An isoleucine near the C-terminal end of the target lies in a loop, where side chains from the first and second helices of a 64-residue minibinder gather around it. The target is a DUF4304 domain-containing protein from Pseudomonas helleri, and the sequence shown may be just one domain of it. Every structure and binding effect described here is predicted by computation, not measured.

Target sequence: MTAISKIFGTVSKQLGFKGCGSTLFIEYESYFLTVNLQKSSHGEGFYINVAITYKQLLDSNTTELGSTTTYKKCLSTLPSHVDFRAENIPQAPYTQNDFDKLASHKDSNTIKDCLQKALEAVIDFTHKNHDRSTIRKLKEANIFPAIIMKSV

Starting binder sequence: MSDEEREERRRRLRLYRERLTAQYLALVARQGERDIDEFLAFVMQFVDEEDAREIVEAAHREMN

Folding the sequences together gives this model.
């Protein structure tokens, strides 16, 4: 496990995410928030991939199984209704370049502070903006590049 | 189409390919089998058929 992957897991769990490895989630009343640390395939940087899964768009069996006791199976079978990268949040307090620089040259405290800021921004953004119509409006305004399933 | 527009579309479709391939493989990992027609149907939940076919063809080419 790389230093960044370990710090990502630790910071995520401190912020309430559950799971292990590079993909973790929080269950809210109406949606799941999933975060995933991805190593860049062409460089030394990384991405924080973010997903929203709406409980309203799941069939009833999946919704009933969305408890913490089955989170690993639910995580592997939850569709990502909205998929985006953390740097693409409108007015994000960081850029992808900040993540790329962390992979190569920063100490662990700097990495922790950056990841904590990024994950806090992800949580805050989705808490404020997870409503389906709000997500669509942000995408249509060209200020939120996200991969959005047509059913949203 | 300008060079700038062509590059932007290429970047967008590359991102779609990367993310949707990863999502699809995670969904089918339990069975261990990939089906290109099922993958196409999955991608079409996000984009129109023309873009979906381009995404699926590029992903298939990269895996082979």
């Amino acid at each position: 496990m790389t230093a960044i992957s370990k710090i990502f897991g630790t910071v995520s769990k401190q912020l309430g995410f559950k799971g292990c490895g590079s993909t973790l989630f929080i269950e809210y009343e109406s949606y799941f928030l999933t975060v995933n640390l991805q190593k860049s395939s062409h460089g030394e940087g990384f991405y924080i991939n973010v997903a929203i899964t709406y409980k309203q768009l799941l069939d009833s069996n999946t919704t009933e199984l969305g408890s913490t006791t089955t989170y690993k199976k639910c995580l592997s079978t939850l569709p990502s209704h909205v998929d985006f990268r953390a740097e693409n949040i409108p007015q994000a307090p960081y850029t992808q370049n900040d993540f790329d620089k962390l992979a190569s040259h920063k100490d662990s405290n700097t990495i922790k502070d950056c990841l904590q800021k990024a994950l806090e921004a992800v949580i805050d953004f989705t808490h404020k903006n997870h409503d389906r119509s709000t997500i669509r409006k942000l995408k249509e305004a060209n200020i939120f590049p996200a991969i959005i399933m047509k059913s949203v | 189409m300008s060079d700038e527009e062509r590059e932007e579309r290429r970047r967008r479709l590359r991102l779609y390919r990367e993310r949707l391939t990863a999502q699809y493989l995670a969904l089918v990992a339990r069975q261990g089998e990939r089906d290109i027609d099922e993958f196409l149907a999955f991608v079409m939940q996000f984009v129109d058929e023309e873009d979906a076919r381009e995404i699926v063809e590029a992903a298939h080419r990269e895996m082979n």

In the starting model, that target isoleucine, Ile147, meets the binder's Tyr16, Arg19, Leu20 and Phe46. The binder's first helix also presents Glu18, Arg19 and Gln23 to a target strand bearing Asp83 and Arg85. The end of its second helix and the following loop make backbone hydrogen bonds to target Lys150. Mutated residues always belong to the binder, and each mutant is built on, and compared with, the best design so far.

The first mutant has phenylalanine in place of Leu15, threonine in place of Arg19 and tryptophan in place of Phe46. It is predicted to bind far less strongly. No reliable complex emerges, so only the old contacts can guide us. Leu15 merely grazes the target, but Arg19 forms a salt bridge with target Asp83, and Phe46 rests on target Ile147, Ile148 and Met149. Threonine cannot keep the bridge, and tryptophan may be too bulky, though their effects cannot be separated.

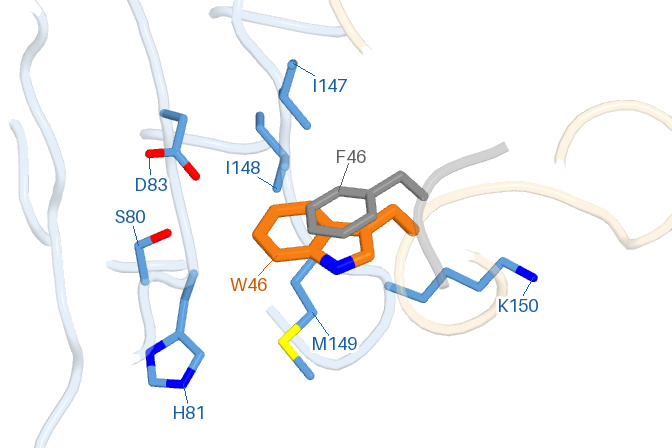
Tryptophan in place of Phe46 near target Ile147, Ile148 and Met149, with the old side chain gray, the new one orange and target residues blue. The close-ups each come from a single predicted structure, whose polar contacts are dashed; only those that persist from model to model count as bonds in the text.

Glycine in place of both Arg19 and Phe46, with glutamine in place of Leu20, is predicted to make the binder bind far worse. The model cannot place it with confidence. All three original side chains lie against target Ile147, so the mutations plausibly strip away its nonpolar cover. Glycine also tends to destabilize helices.

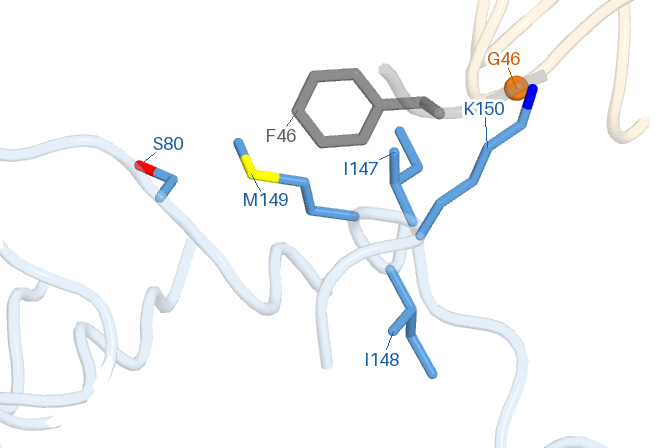
Glycine in place of Phe46, overlaid on the earlier pose beside target Ile147, Ile148 and Met149.

Incorporating arginine in place of Glu18 is expected to reduce affinity sharply. Glu18 makes a salt bridge with target Arg85, and the mutant finds no dependable binding position. Reversing the charge probably turns an attraction into a repulsion.

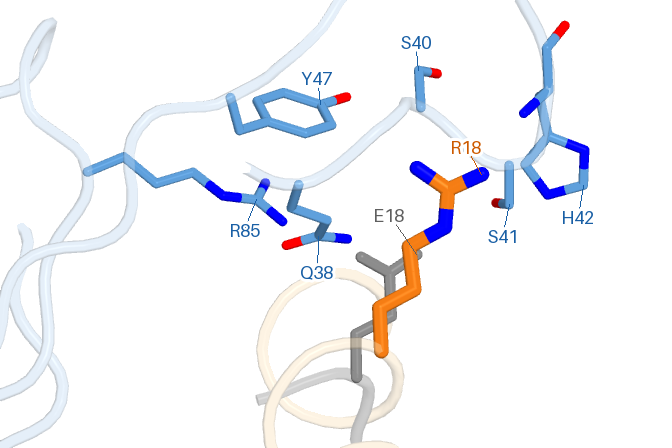
Arginine in place of Glu18, overlaid on the earlier pose near target Gln38, His42 and Arg85.

With histidine in place of Glu38, the modelled complex seems more tightly bound. Neither side chain at this position in the second helix touches the target consistently, so the contacts do not explain the gain. The mutation removes a negative charge and may act indirectly. This mutant becomes the best design so far.

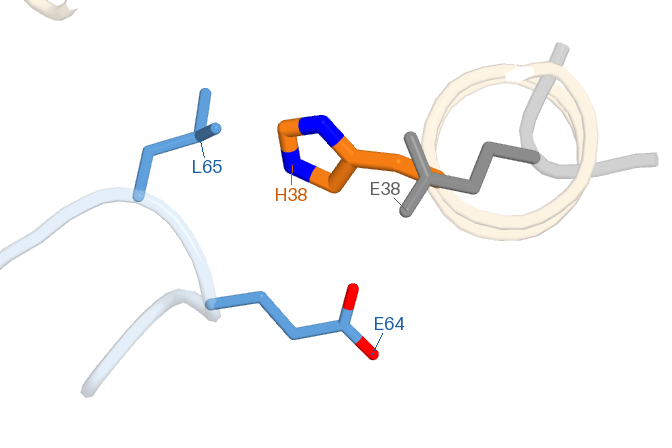
Histidine in place of Glu38, with target Glu64 and Leu65.

The mutant with phenylalanine in place of both Tyr16 and Arg19, and serine in place of Leu20, is computed to bind much less strongly. Its position on the target is uncertain. Phenylalanine lacks both the hydroxyl group with which Tyr16 hydrogen-bonds to target Lys139 and the charge with which Arg19 pairs with target Asp83. Serine offers little to target Ile147, which Leu20 now only brushes. Any of these changes could contribute.

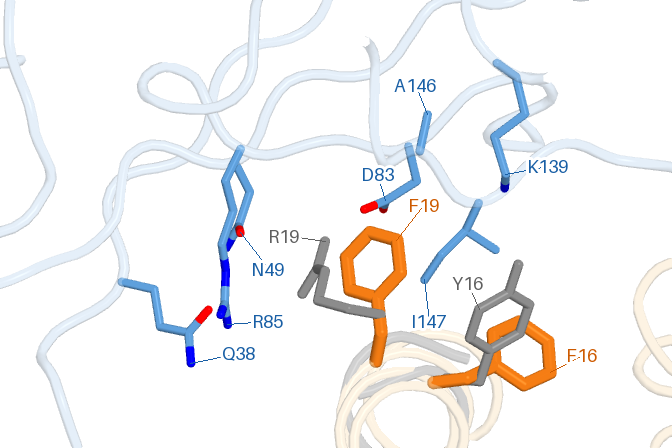
Phenylalanine in place of Arg19 and Tyr16, overlaid on the earlier pose near target Asp83, Lys139 and Ile147.

Tyrosine in place of Asp48 is predicted to make the binder bind far worse. Asp48, in the loop after the second helix, hardly reaches target Lys150, and the mutant yields no trustworthy complex. So faint a contact explains little. The negative charge may help near the lysine, or the aspartate may support the local backbone shape.

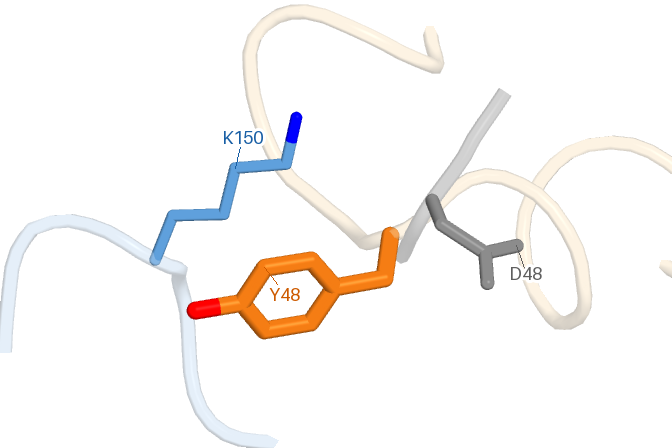
Tyrosine in place of Asp48, with target Lys150.

Incorporating isoleucine in place of Leu27 is expected to leave affinity about the same. Leu27, on the first helix, leans on target Thr77, whereas isoleucine just skims the neighboring Ser76. In this arrangement, the exact fit against that loop appears to matter little. The mutation is not kept.

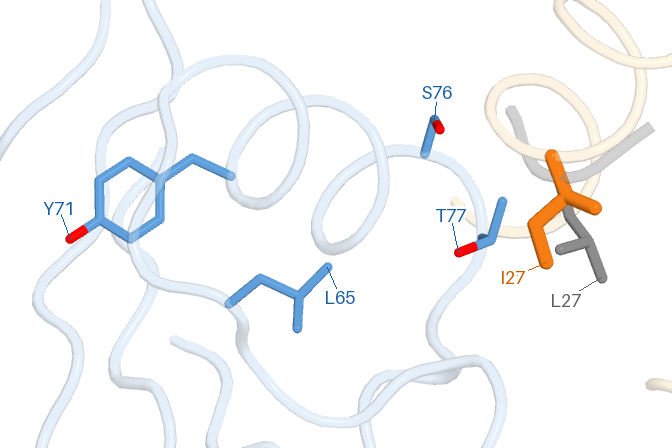
Isoleucine in place of Leu27, near target Ser76 and Thr77.

With methionine in place of Leu15, tryptophan in place of Tyr16 and glutamine in place of Arg19, the predicted complex seems far more loosely bound. No clear binding arrangement appears. Glutamine can hydrogen-bond but cannot reproduce the salt bridge to target Asp83, and tryptophan puts a larger ring where Tyr16 touches target Lys139 and Ile147. No single mutation can be blamed.

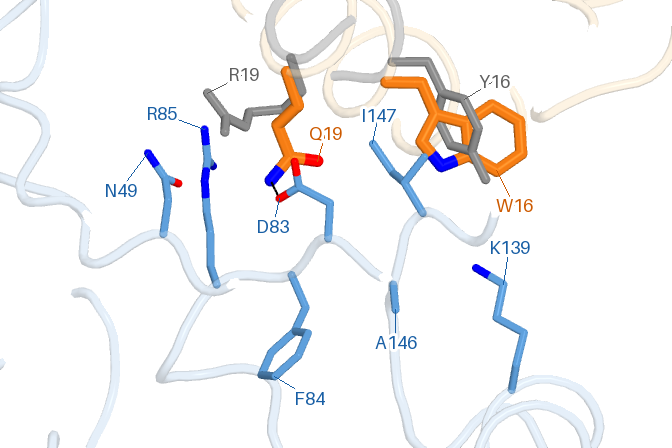
Glutamine in place of Arg19 and tryptophan in place of Tyr16, near target Asp83, Lys139 and Ile147.

The mutant with lysine in place of Gln31 is predicted to bind about as strongly. Neither residue in this binder loop holds a lasting contact with the target, which fits the neutral result. The binder's Leu20 settles more closely on target Ile147, without evident benefit, and Gln31 stays.

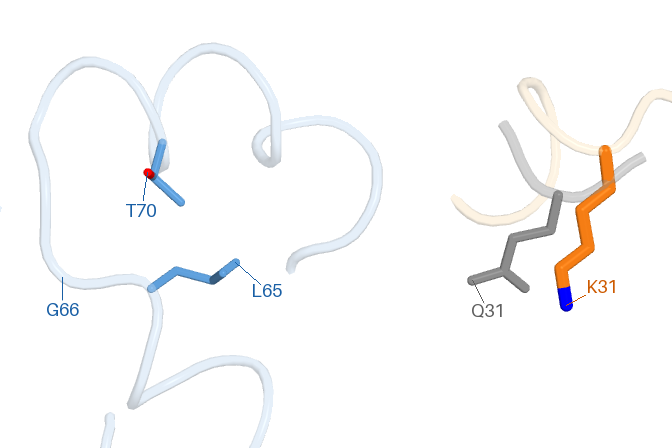
Lysine in place of Gln31, with target Leu65, Gly66 and Thr70.

Isoleucine in place of Arg19 is predicted to make the binder bind far worse. Arginine lies along target Asn49 and Ile147 while pairing with Asp83, and the mutant has no well-defined position. Here the loss belongs to one mutation. Isoleucine gives up the salt bridge, and its branch close to the backbone may keep it from compensating through good packing.

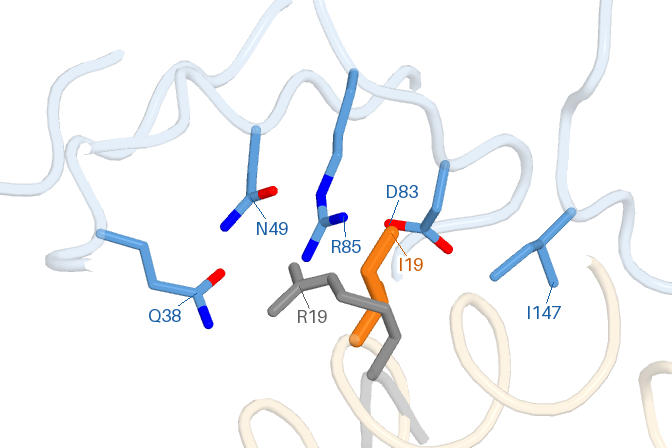
Isoleucine in place of Arg19, near target Asn49, Asp83 and Ile147.

Incorporating phenylalanine in place of Arg19, methionine in place of Arg30 and leucine in place of Met44 is expected to lower affinity greatly. The model settles on no convincing complex. Besides the bridge to target Asp83, the mutant gives up Arg30, a loop residue that hydrogen-bonds to target Ser76 and lies against Thr77. Met44 binds target Lys150 through its backbone, which leucine could in principle also do.

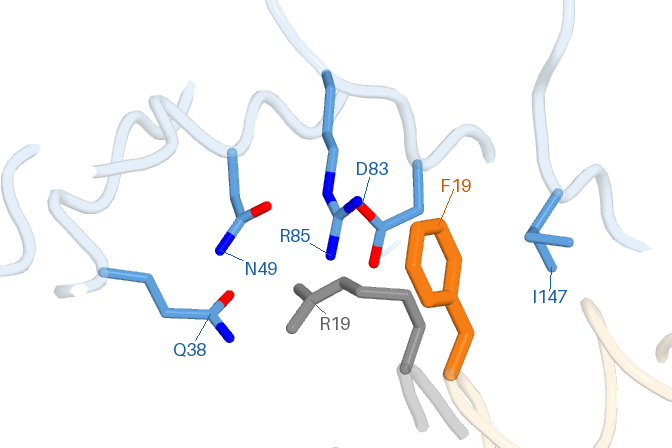
Phenylalanine in place of Arg19, near target Asn49, Asp83 and Ile147.

With asparagine in place of Gln23, phenylalanine in place of Leu27 and alanine in place of Val47, the computed complex seems much looser. The binder cannot be located reliably. Asparagine is one carbon shorter than glutamine and may fail to reach target Asp83, while phenylalanine may crowd target Thr77. Val47 bonds to target Lys150 through its backbone, so its side chain is a less obvious suspect.

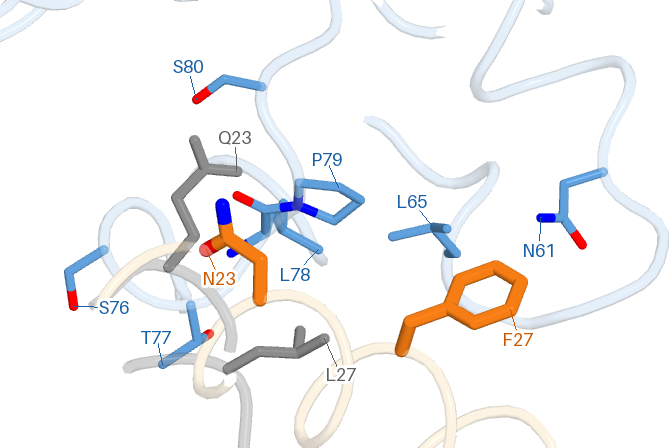
Asparagine in place of Gln23 and phenylalanine in place of Leu27, near target residues Ser76 through Ser80.

The mutant with glutamate in place of Ala26 and tyrosine in place of both Leu27 and Phe46 is predicted to bind less strongly. The binder shifts on the target. Tyr46 keeps the packing against target Ile147, Ile148 and Met149 and adds a hydrogen bond to the backbone of Ser80. However, Tyr27 only grazes target Thr77, on which leucine rested, and Glu26 scarcely meets target Ser76. A new hydrogen bond does not guarantee a better design, and none of these mutations is kept.

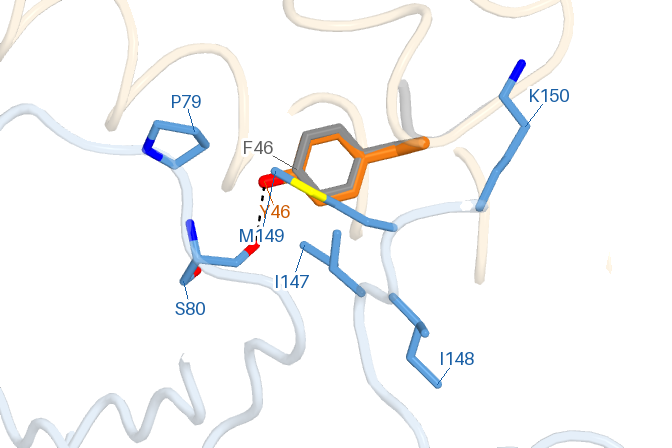
Tyrosine in place of Phe46, with target Ser80, Ile147, Ile148 and Met149.

Tyrosine in place of Gln23, with methionine in place of both His38 and Phe46, is predicted to make the binder bind far worse. No credible complex results. A bulky ring replaces the amide that hydrogen-bonds to target Asp83, and a flexible chain replaces the ring lying on target Ile147 through Met149. Either could be costly, and the loss of the helpful His38 may add to the damage.

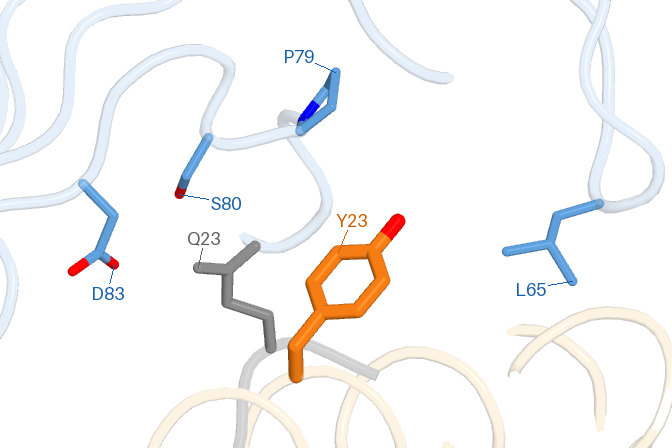
Tyrosine in place of Gln23, overlaid on the earlier pose near target Pro79, Ser80 and Asp83.

Incorporating asparagine in place of Arg14, tyrosine in place of Arg19 and alanine in place of Gln45 is expected to weaken binding severely. The mutant's placement is again unresolved. Arg14 has no regular target partner, but tyrosine removes the salt bridge to target Asp83, and alanine has little with which to cover target Met149 as Gln45 does. The individual costs are unknown.

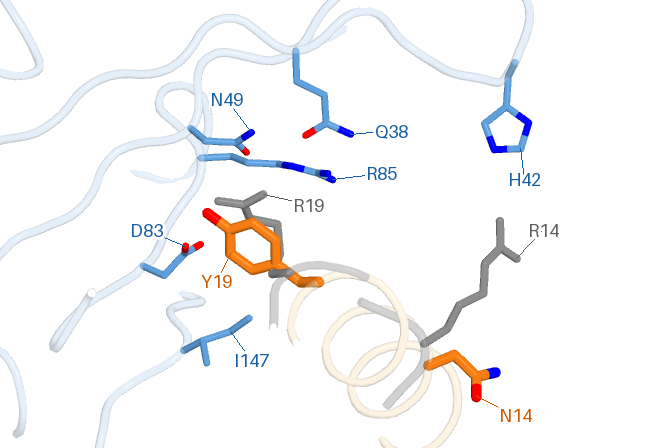
Tyrosine in place of Arg19 and asparagine in place of Arg14, overlaid on the earlier pose near target His42, Asp83 and Arg85.

With tyrosine in place of Leu15, glycine in place of Asp37 and glutamate in place of Gln45, the modelled complex seems more tightly bound. Tyr15 packs against target Arg85 and Ile147, which leucine only brushed, and the binder's Leu20 also closes on Ile147. Glu45 preserves the packing on target Met149 and the backbone bond to Lys150, bringing a negative charge near that lysine. Position 37 has no steady contact before or after. The larger ring is a plausible source of the gain, but it is not tested alone. All three mutations are carried forward.

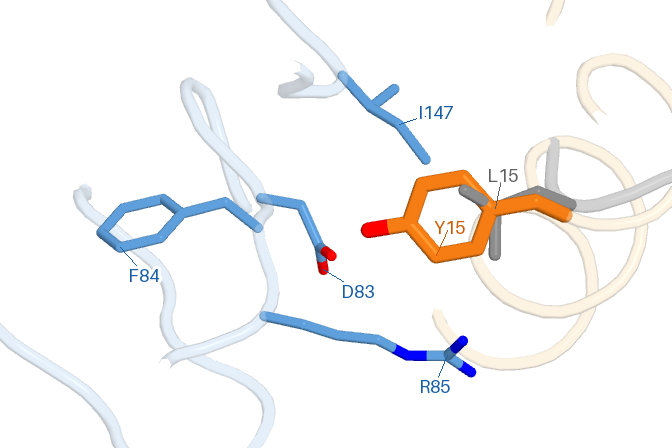
Tyrosine in place of Leu15, with target Asp83, Phe84, Arg85 and Ile147.

The mutant with phenylalanine in place of Arg34 is predicted to bind more strongly. Neither side chain makes a persistent contact with the target, so the interface offers no explanation. An effect on the binder's own loop is possible. Phe34 joins the best design so far.

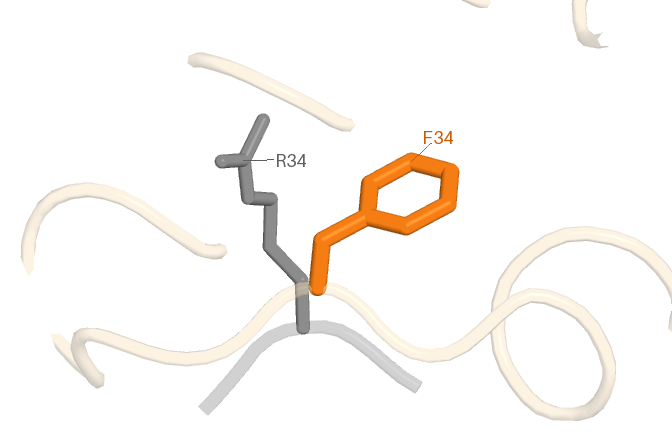
Phenylalanine in place of Arg34, with no target residue close enough to be drawn.

Leucine in place of Arg19, isoleucine in place of Leu27 and alanine in place of Val47 together are predicted to make the binder bind better. The binder shifts to a new position. Leu19 gives up the salt bridge but packs against target Asn49, Asp83, Phe84 and Ile147. Leu27 had by now only a faint contact with target Leu65, whereas Ile27 rests on target Thr34 and Leu78 and makes a backbone hydrogen bond with Leu78. Ala47 keeps the backbone bond to target Lys150.

Elsewhere, the binder's Tyr15 gains hydrogen bonds to target Asn88 and the backbone of Pro145, and its Leu20 meets target Asp83. Its Tyr16 loses hydrogen bonds to target Lys139 and the backbone of Ala146. The salt bridge from position 19 thus appears dispensable when packing can replace it. Leucine, branching farther from the backbone, may fit where isoleucine does not, but the surrounding sequence has also changed, and no one mutation earns the credit. All three are kept.

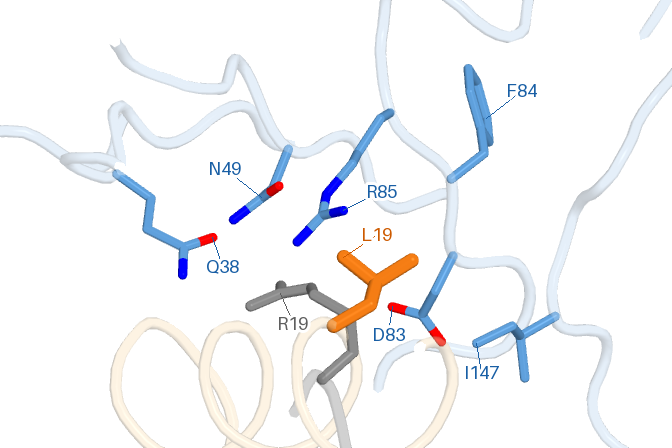
Leucine in place of Arg19, with target Asn49, Asp83, Phe84 and Ile147.

This mutant is the best design overall. It carries Tyr15, Leu19, Ile27, Phe34, Gly37, His38, Glu45 and Ala47, and it is predicted to bind far better than the starting binder, with a confidently modelled interface.

Final binder sequence: MSDEEREERRRRLRYYRELLTAQYLAIVARQGEFDIGHFLAFVMEFADEEDAREIVEAAHREMN

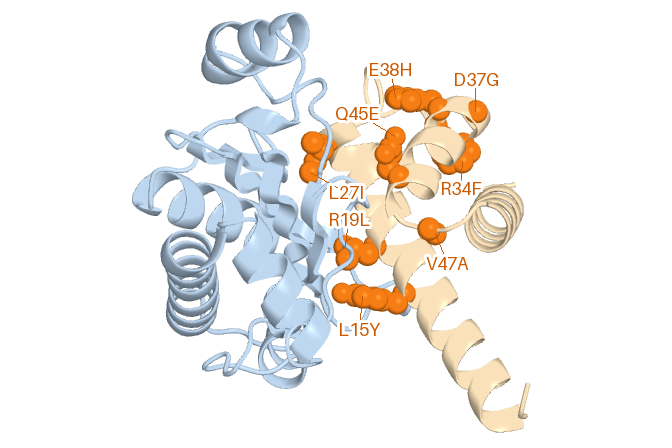
The whole final complex, with the target pale blue, the binder pale orange and the side chains that differ from the start shown as orange spheres.

Against this target, the predictions favor a nonpolar and aromatic cluster around Ile147, supplied by the binder's Tyr15, Tyr16, Leu19, Leu20 and Phe46. Tyrosine appears to suit position 15 because it both packs and hydrogen-bonds. Position 19 is demanding: arginine serves in the original arrangement and leucine in the shifted one, while every mutant with another residue there fares far worse. Phenylalanine remains the choice at position 46, although its replacements are tested only alongside other mutations.

Around this cluster, the models favor glutamine at binder position 23, which finally hydrogen-bonds to target Asn36, Asp83 and the backbone of Val50. They favor a small Ala26 against target Asn36 and an aliphatic Ile27 against target Thr34 and Leu78. The backbones of binder residues 44, 45 and 47 hold target Lys150, with a side chain at 45 long enough to cover target Met149. The binder's Phe34 and His38 are predicted to help, for reasons the contacts do not reveal. The predictions argue against arginine at binder position 18, isoleucine at 19 and tyrosine at 48 and, less directly, against aromatic rings at 23 and 27 or stripping away the side chains that surround target Ile147.